This site on a Streptomyces transferase poses a problem of polar recognition. Its loops and strands mix acidic and basic side chains with little hydrophobic surface, so a binder must make up for the water it displaces from them.

Target sequence: MHDQRERTGPAHAEVAEVWPRDGRIRVIGHAVGAPSGTGTLVVRLRGAEDTELRLPAEGRDTRFEAAVPLAELAAATPDGERVWDLYLAPDGHDGTLRLGRHLDDVRGKKKIFTYPAQRAAGREFEPYYTVQDNLSIACDRGGGR

Starting antibody Fv: VH: QVQLQESGPGLVKPSETLSLTCTVSGFSDINLWIHWVRQAPGKGLEWLGVINLKGAKIYNTPFTSRLTISVDTSKNQFSLKLSSVTAADTAVYYCARMYDDTLDHWGQGTLVTVSS VL: EIVLTQSPDFQSVTPKEKVTITCRASQSVIDDLHWYQQKPDQSPKLLIKHATTLMSGIPSRFSGSGSGTDFTLTINSLEAEDAATYYCQQSYDYPLTFGQGTKLEIK

Co-folded model of the target and the binder:
Amino acid sequence: MHDQRERTGPAHAEVAEVWPRDGRIRVIGHAVGAPSGTGTLVVRLRGAEDTELRLPAEGRDTRFEAAVPLAELAAATPDGERVWDLYLAPDGHDGTLRLGRHLDDVRGKKKIFTYPAQRAAGREFEPYYTVQDNLSIACDRGGGR
Amino acid sequence: QVQLQESGPGLVKPSETLSLTCTVSGFSDINLWIHWVRQAPGKGLEWLGVINLKGAKIYNTPFTSRLTISVDTSKNQFSLKLSSVTAADTAVYYCARMYDDTLDHWGQGTLVTVSS
Amino acid sequence: EIVLTQSPDFQSVTPKEKVTITCRASQSVIDDLHWYQQKPDQSPKLLIKHATTLMSGIPSRFSGSGSGTDFTLTINSLEAEDAATYYCQQSYDYPLTFGQGTKLEIK
Repeated sequence: MHDQRERTGPAHAEVAEVWPRDGRIRVIGHAVGAPSGTGTLVVRLRGAEDTELRLPAEGRDTRFEAAVPLAELAAATPDGERVWDLYLAPDGHDGTLRLGRHLDDVRGKKKIFTYPAQRAAGREFEPYYTVQDNLSIACDRGGGR
Repeated sequence: QVQLQESGPGLVKPSETLSLTCTVSGFSDINLWIHWVRQAPGKGLEWLGVINLKGAKIYNTPFTSRLTISVDTSKNQFSLKLSSVTAADTAVYYCARMYDDTLDHWGQGTLVTVSS
Repeated sequence: EIVLTQSPDFQSVTPKEKVTITCRASQSVIDDLHWYQQKPDQSPKLLIKHATTLMSGIPSRFSGSGSGTDFTLTINSLEAEDAATYYCQQSYDYPLTFGQGTKLEIK
């Protein structure tokens, strides 16, 4: 292990708004510890090899906005209860920034910031916050309905 | 590499307050979350609570009246106090770092015995 | 609170045999189910995260499967150093909870 390179200071993608409607999940936020929010939203299937969707993230300064079309998500989601994790890959930045909501003092975000589920291609998709306040998308939570 | 070290008194009298410290080093993550877990001799693991560097915390419900978890960010030290202890609080106490929503690094643990 | 029930509580096993330990959750945790190994007088060691992902440095004879409520830890071709207590743990919701443990001993 070498010393820290640098990107001094913490890096992540801070979520400001989540709009789960109209057959997509739109996310608005800003890059923290990186100069730009423009780049790619990377939606990565948990537990799978390299299964991911890459969607444009349109930015202004550190602000970004991206949308996850549920039709594409449904087509890429294997059967069963699944989770997709969201990352920002800013242009010109090495690596990805995990999307989460960390800059406020609200505890237990999983139970406070709740979102409606949407159906696409017979599957149900719901954004949610993990126990560490990261943003993910559940597919068929609870075995579907 | 993240390292965690618990320290504490070893022996505490009933009705008194158990006080522990977890010193954390080698981390570079922006969201350091430290969990406290205990294990009574010969028994399973019991989650007590969590705190992050901003001082936000969640306690397991049975402990809310007796447990205090805190952080001193200038020393990267996390503290646990458990008041009004009984023999049922005898356990090995661990601190653990949460990363990627999992407890991936644990301290070695410190045994606290509650006895007259 | 989410209750995790492991099976079996105890198993005596012959080296080189396959071992299967199960964990059942009282409600779906999707894949926020993790497996730990604890040897006597040691802290728990994370083996598998998110049901199926093997941690770096863990031998490939360990594997995990399942999602939702039913999960399995498998040890293919048991070795003597695998004698330990194994715990499942969920991080889907607070409070974090552990299974009661499965103790493996070598015959």

All structures and binding changes described here come from computation, and none from measurement. The prefixes H: and L: mark the binder's heavy and light chains, and target residues have no prefix. Numbering runs sequentially along each chain.

Mutant 1 is H:W33Y + L:Y92P. H:W33 rests against Q132 and D133, while L:Y92 contacts and hydrogen-bonds to K110 and R141. The pair is predicted to weaken binding relative to the start. H:Y33 keeps Q132 and hydrogen-bonds to H102 and D133, but L:P92 retains only the backbone bond to K110. Proline may constrain CDR-L3 unfavorably, although either mutation could be responsible.

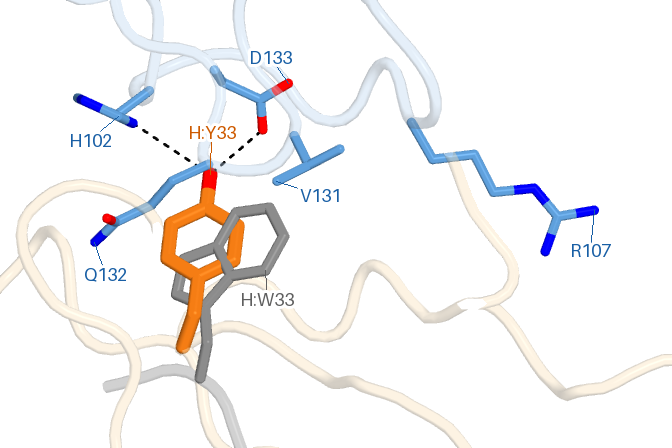
H:W33Y near H102, Q132 and D133, with the old side chain gray, the new one orange and target residues blue. Each close-up shows one of several predicted models, with close polar atoms joined by dashes; a bond that most other predictions lack is treated as absent in the text.

Mutant 2 combines H:D101Q + L:S28K. In CDR-H3, H:D101 lies against T130 and V131 and hydrogen-bonds to T130 and Q132; L:S28 hydrogen-bonds to E81. This mutant is a poorer predicted binder. L:K28 forms a salt bridge with E81, but L:I30 loses that residue, and H:Q101 gives up V131 and the bond to the Q132 backbone. The longer, neutral glutamine probably fits this loop less well.

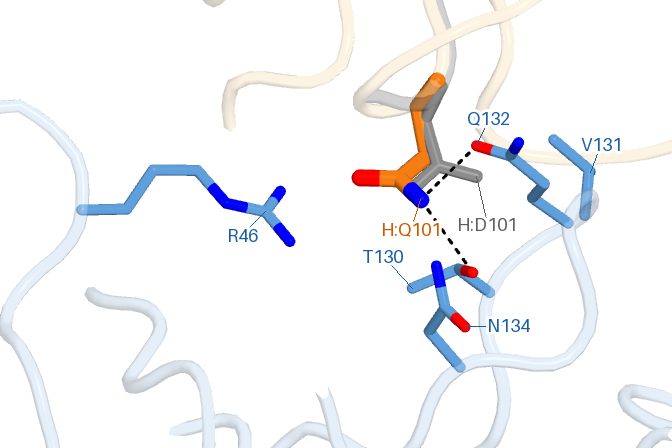
H:D101Q beside T130, V131 and Q132.

Mutant 3, H:I30Y + H:D101W, changes the same aspartate and a CDR-H1 isoleucine that touches P10, A11 and H12. It is predicted to be severely damaging. Neither new side chain can be placed reliably, so contacts cannot explain the loss, though tryptophan may be too bulky here.

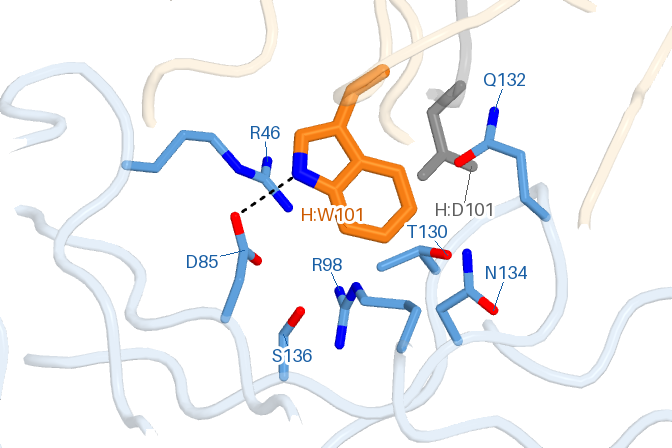
H:D101W with R46, T130 and Q132.

In mutant 4, H:K57W + H:M98N, the original CDR-H2 lysine only grazes R107, whereas the CDR-H3 methionine covers V131 and Q132 and bonds to Q132 through its backbone. Binding is predicted to weaken. H:W57 settles against R107, but H:N98 loses V131 and the backbone bond. A short polar side chain may be a poor substitute beside this valine.

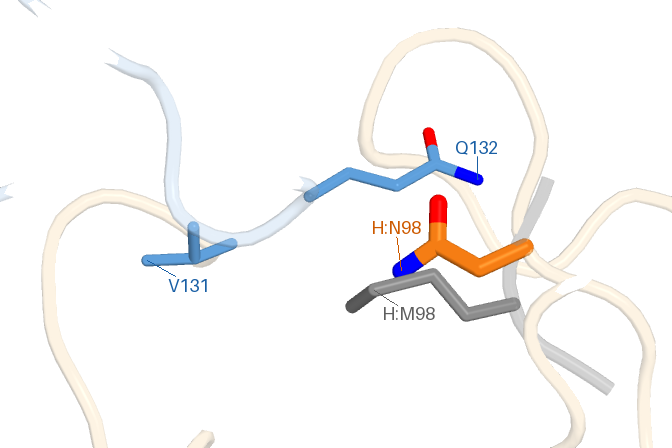
H:M98N next to V131 and Q132.

Mutant 5, H:K57T + L:D31I, replaces that lysine and a CDR-L1 aspartate that forms a salt bridge with R46. It is predicted to strengthen binding and replaces the start as the running best. H:T57 still only skims R107, while L:I31 packs against R46. With E81 nearby, removing an acid may relieve repulsion or lower the cost of shedding water, but neither mutation is tested alone.

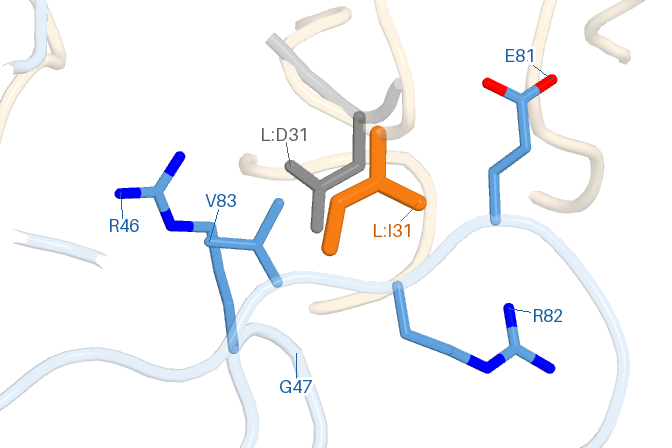
L:D31I among R46, E81 and V83.

Mutant 6 introduces H:W33L + H:A56I, where the tryptophan touches Q132 and D133 and the CDR-H2 alanine touches R107. The combination is predicted to be advantageous and is carried forward. H:L33 keeps Q132, and H:I56 spans D105 and R107. Better packing may outweigh the loss of the H:D100 salt bridge to R98 and the H:D101 hydrogen bond to N134.

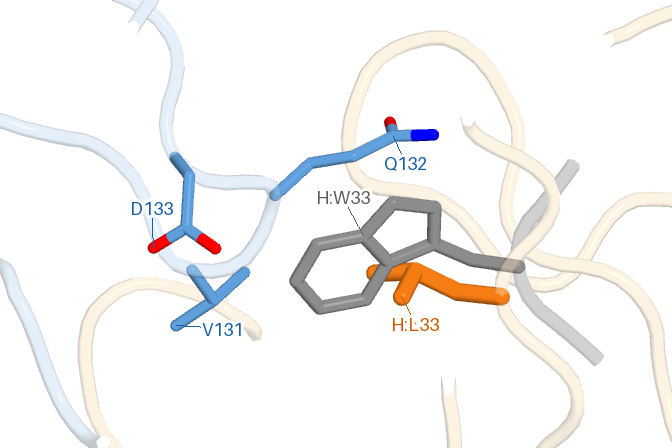
H:W33L with V131, Q132 and D133.

Mutant 7, L:I31Y + L:T53L, alters the isoleucine on R46 and a CDR-L2 threonine that scarcely reaches G47. It is a far poorer predicted binder. L:Y31 adds G47 and a hydrogen bond to R82, and L:L53 meets E49. However, H:D101 loses a salt bridge to R46, and packing on P10 and K110 diminishes. The tyrosine's bulk may disturb the arrangement around R46.

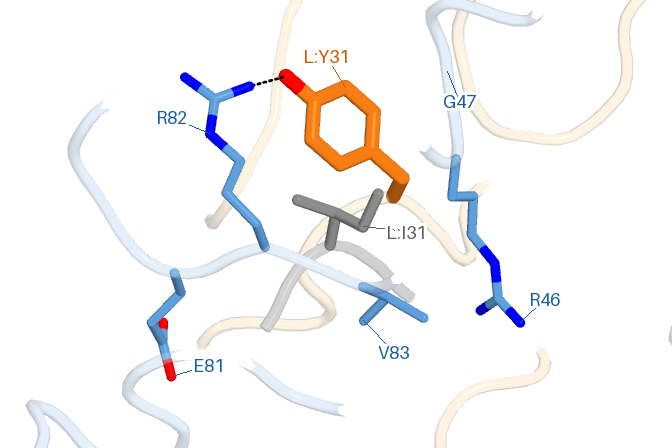
L:I31Y near R46, G47 and R82.

Mutant 8 is H:D29A + L:Y92Q. The aspartate brushes P10, and the tyrosine engages K110 and R141. The pair is predicted to be tolerated, without displacing the running best. H:A29 stays peripheral, and L:Q92 keeps only the backbone bond to K110. The ring thus seems dispensable, and its loss alone probably does not explain mutant 1.

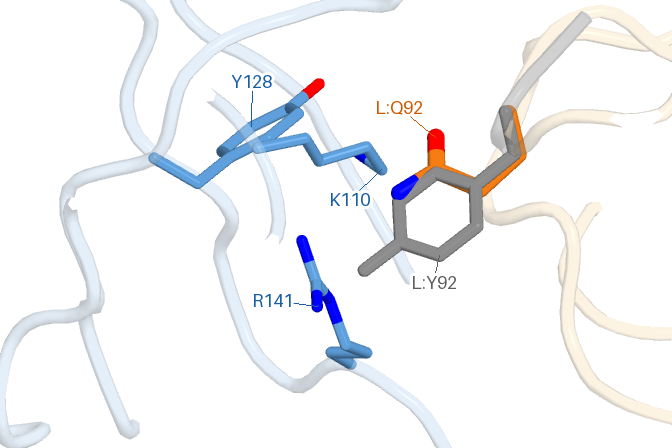
L:Y92Q with K110, Y128 and R141.

Mutant 9 carries H:N31V + H:K54T. H:N31 sits against H102, while H:K54 touches L103, hydrogen-bonds to its backbone and pairs with the charge of D105. These mutations are predicted to be damaging. H:V31 adds H12, but H:T54 makes no stable contact and H:I30 leaves P10. Losing the lysine's reach and charge is a plausible cause, as is crowding by the branched valine.

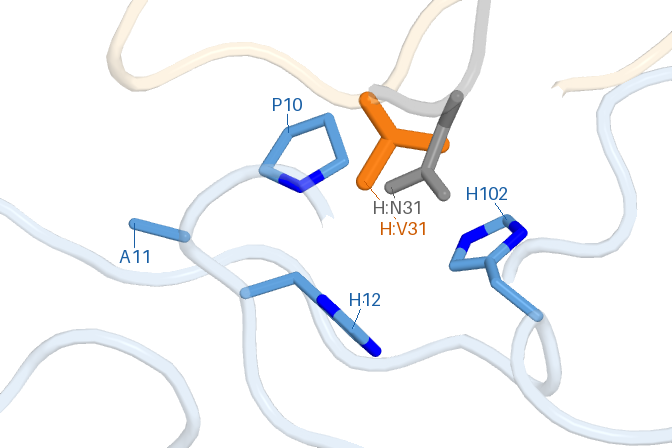
H:N31V beside H12 and H102.

Mutant 10, L:T53Q + L:S91T, changes residues in marginal contact with G47 and V131, respectively. Predicted binding is essentially unchanged, and neither mutation is kept. L:Q53 packs against G47 and E49 and hydrogen-bonds to E49, L:T91 remains marginal, and H:D101 loses V131. A hydrogen bond at the rim may gain little over one to water.

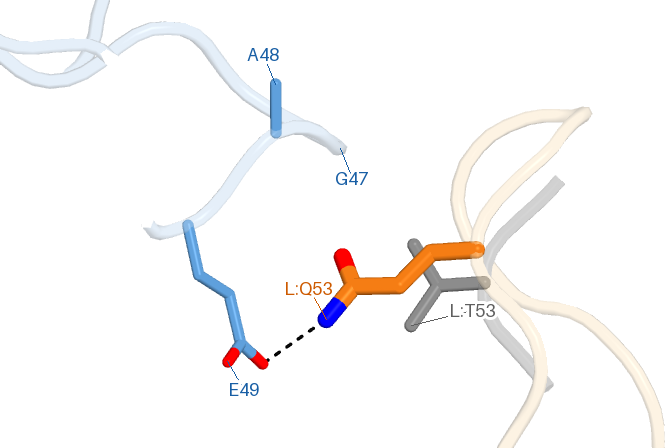
L:T53Q alongside G47, A48 and E49.

Mutant 11 is H:D101L + L:I30R. The aspartate links R46 to the T130–Q132 stretch, and the isoleucine nestles among E81, R82, V83 and R141. Binding is predicted to weaken sharply. H:L101 loses the salt bridge and side-chain hydrogen bonds, L:R30 touches only V83 and A138, and hydrogen bonds from H:M98 to Q132 and L:Y92 to R141 disappear. Leucine cannot replace a carboxylate's polar contacts, and the new arginine may be repelled by R82 and R141.

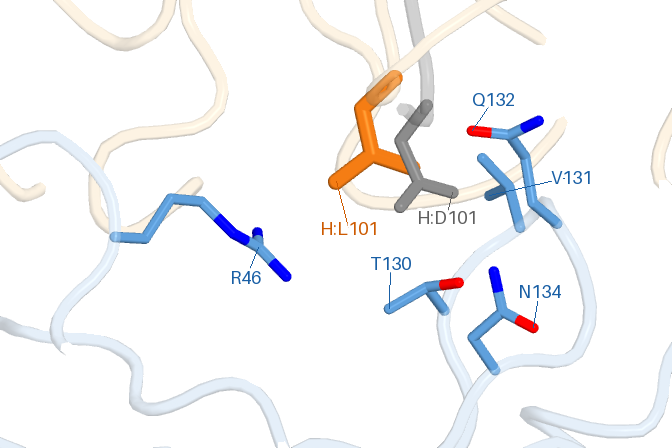
H:D101L with R46, T130, V131 and Q132.

Mutant 12, H:L33F + L:I30F, replaces the leucine on Q132 and the same light-chain isoleucine. It is predicted to be neutral and is not retained. H:F33 adds D133 and L:F30 adds A138, while nearby hydrogen bonds rearrange. Both positions appear to accommodate a ring, although opposing effects could cancel.

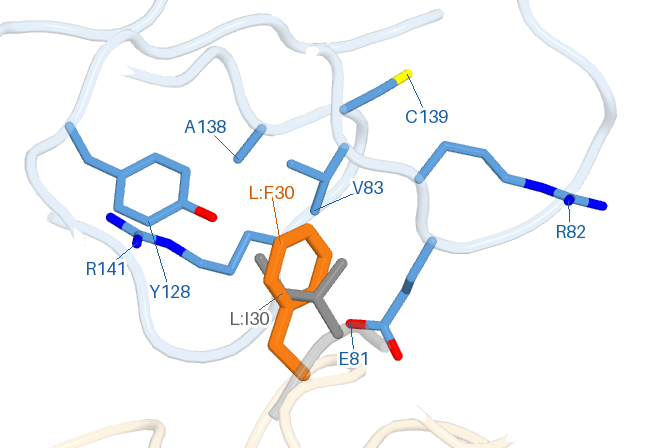
L:I30F among E81, R82, V83, A138 and R141.

In mutant 13, H:S28T + L:I31T, the original serine lightly touches G9 and P10 and the isoleucine rests on R46. Predicted binding holds level, so the running best stands. Both threonines make only glancing contacts. This suggests that any benefit from L:D31I owes more to removing the acid than to isoleucine's packing.

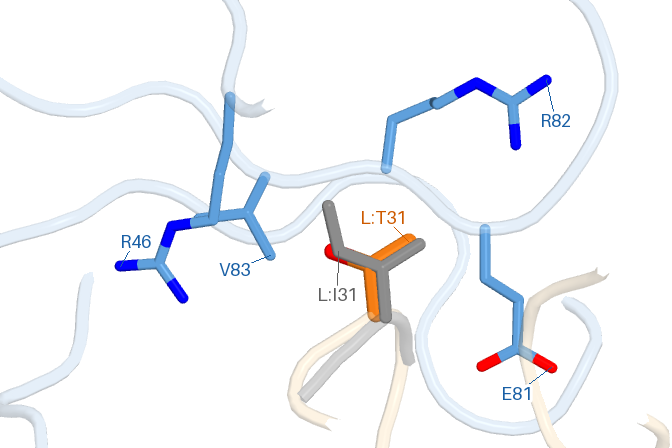
L:I31T near R46, E81 and V83.

Mutant 14, H:N31S + H:I56W, changes the asparagine against H102 and the isoleucine across D105 and R107. It is a comparable predicted binder and is not carried forward. H:S31 gains a backbone hydrogen bond to Q132, H:W56 adds V106, and CDR-L2 bonds to the G47 backbone. H:K54 trades L103 and D105 for the H102 backbone, possibly offsetting these gains.

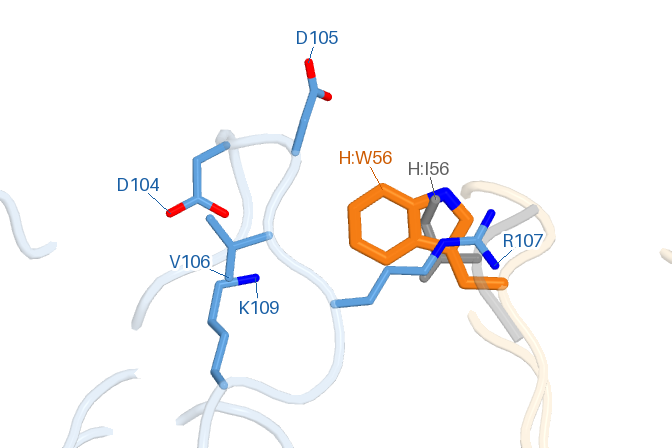
H:I56W beside D105, V106 and R107.

Mutant 15, H:N31G + L:D32E, alters that asparagine and a CDR-L1 aspartate paired with R46. It is predicted to strengthen binding and becomes the running best. H:G31 exchanges H102 for a backbone bond to Q132. L:E32 keeps the salt bridge and now packs against R46, which also pairs with H:D100, while H:K54 loses its bond to L103. Glutamate's reach and glycine's flexibility may both help, but their contributions cannot be separated.

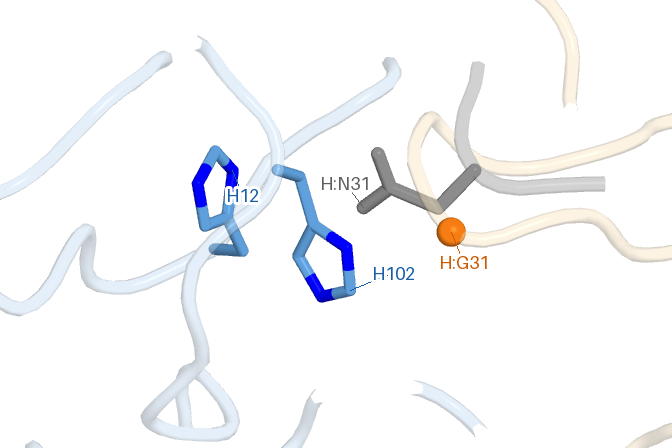
H:N31G with H12 and H102.

The best design overall is mutant 15, a far better predicted binder than the start, with a confidently modelled interface. It carries H:N31G + H:W33L + H:A56I + H:K57T + L:D31I + L:D32E.

Final sequence: VH: QVQLQESGPGLVKPSETLSLTCTVSGFSDIGLLIHWVRQAPGKGLEWLGVINLKGITIYNTPFTSRLTISVDTSKNQFSLKLSSVTAADTAVYYCARMYDDTLDHWGQGTLVTVSS VL: EIVLTQSPDFQSVTPKEKVTITCRASQSVIIELHWYQQKPDQSPKLLIKHATTLMSGIPSRFSGSGSGTDFTLTINSLEAEDAATYYCQQSYDYPLTFGQGTKLEIK

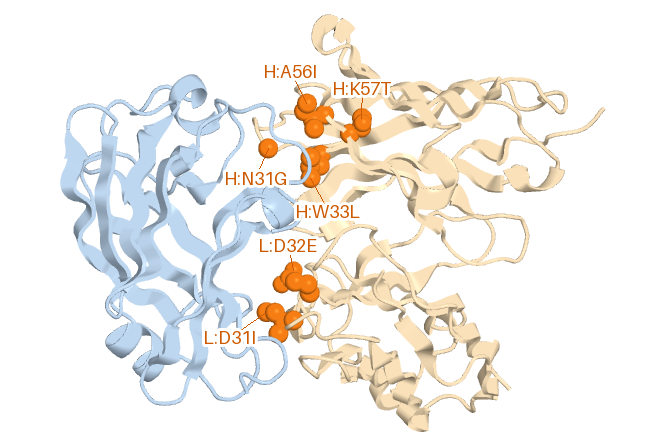
The final complex, with the target pale blue, the binder pale orange and side chains that differ from the start as orange spheres.

The predictions favor a binder that joins R46 to the T130–Q132 stretch. Aspartate at H:101 appears central, since every mutant replacing it is a poorer predicted binder, though each also carries another mutation. H:D100 and L:E32 add negative charge around R46, H:M98 and L:Y94 cover V131, and H:G31 and H:L33 meet Q132.

Around this core, the predictions favor hydrophobic side chains at L:30 and H:56, a modest uncharged residue at L:31, threonine at H:57 near R107, and lysine at H:54 facing D105. Either tyrosine or glutamine serves at L:92. With the caution that paired mutations require, the predictions argue against proline at L:92, arginine at L:30, tyrosine at L:31 and a short polar residue at H:98. Added contacts at the rim are not expected to compensate for disturbing the polar core.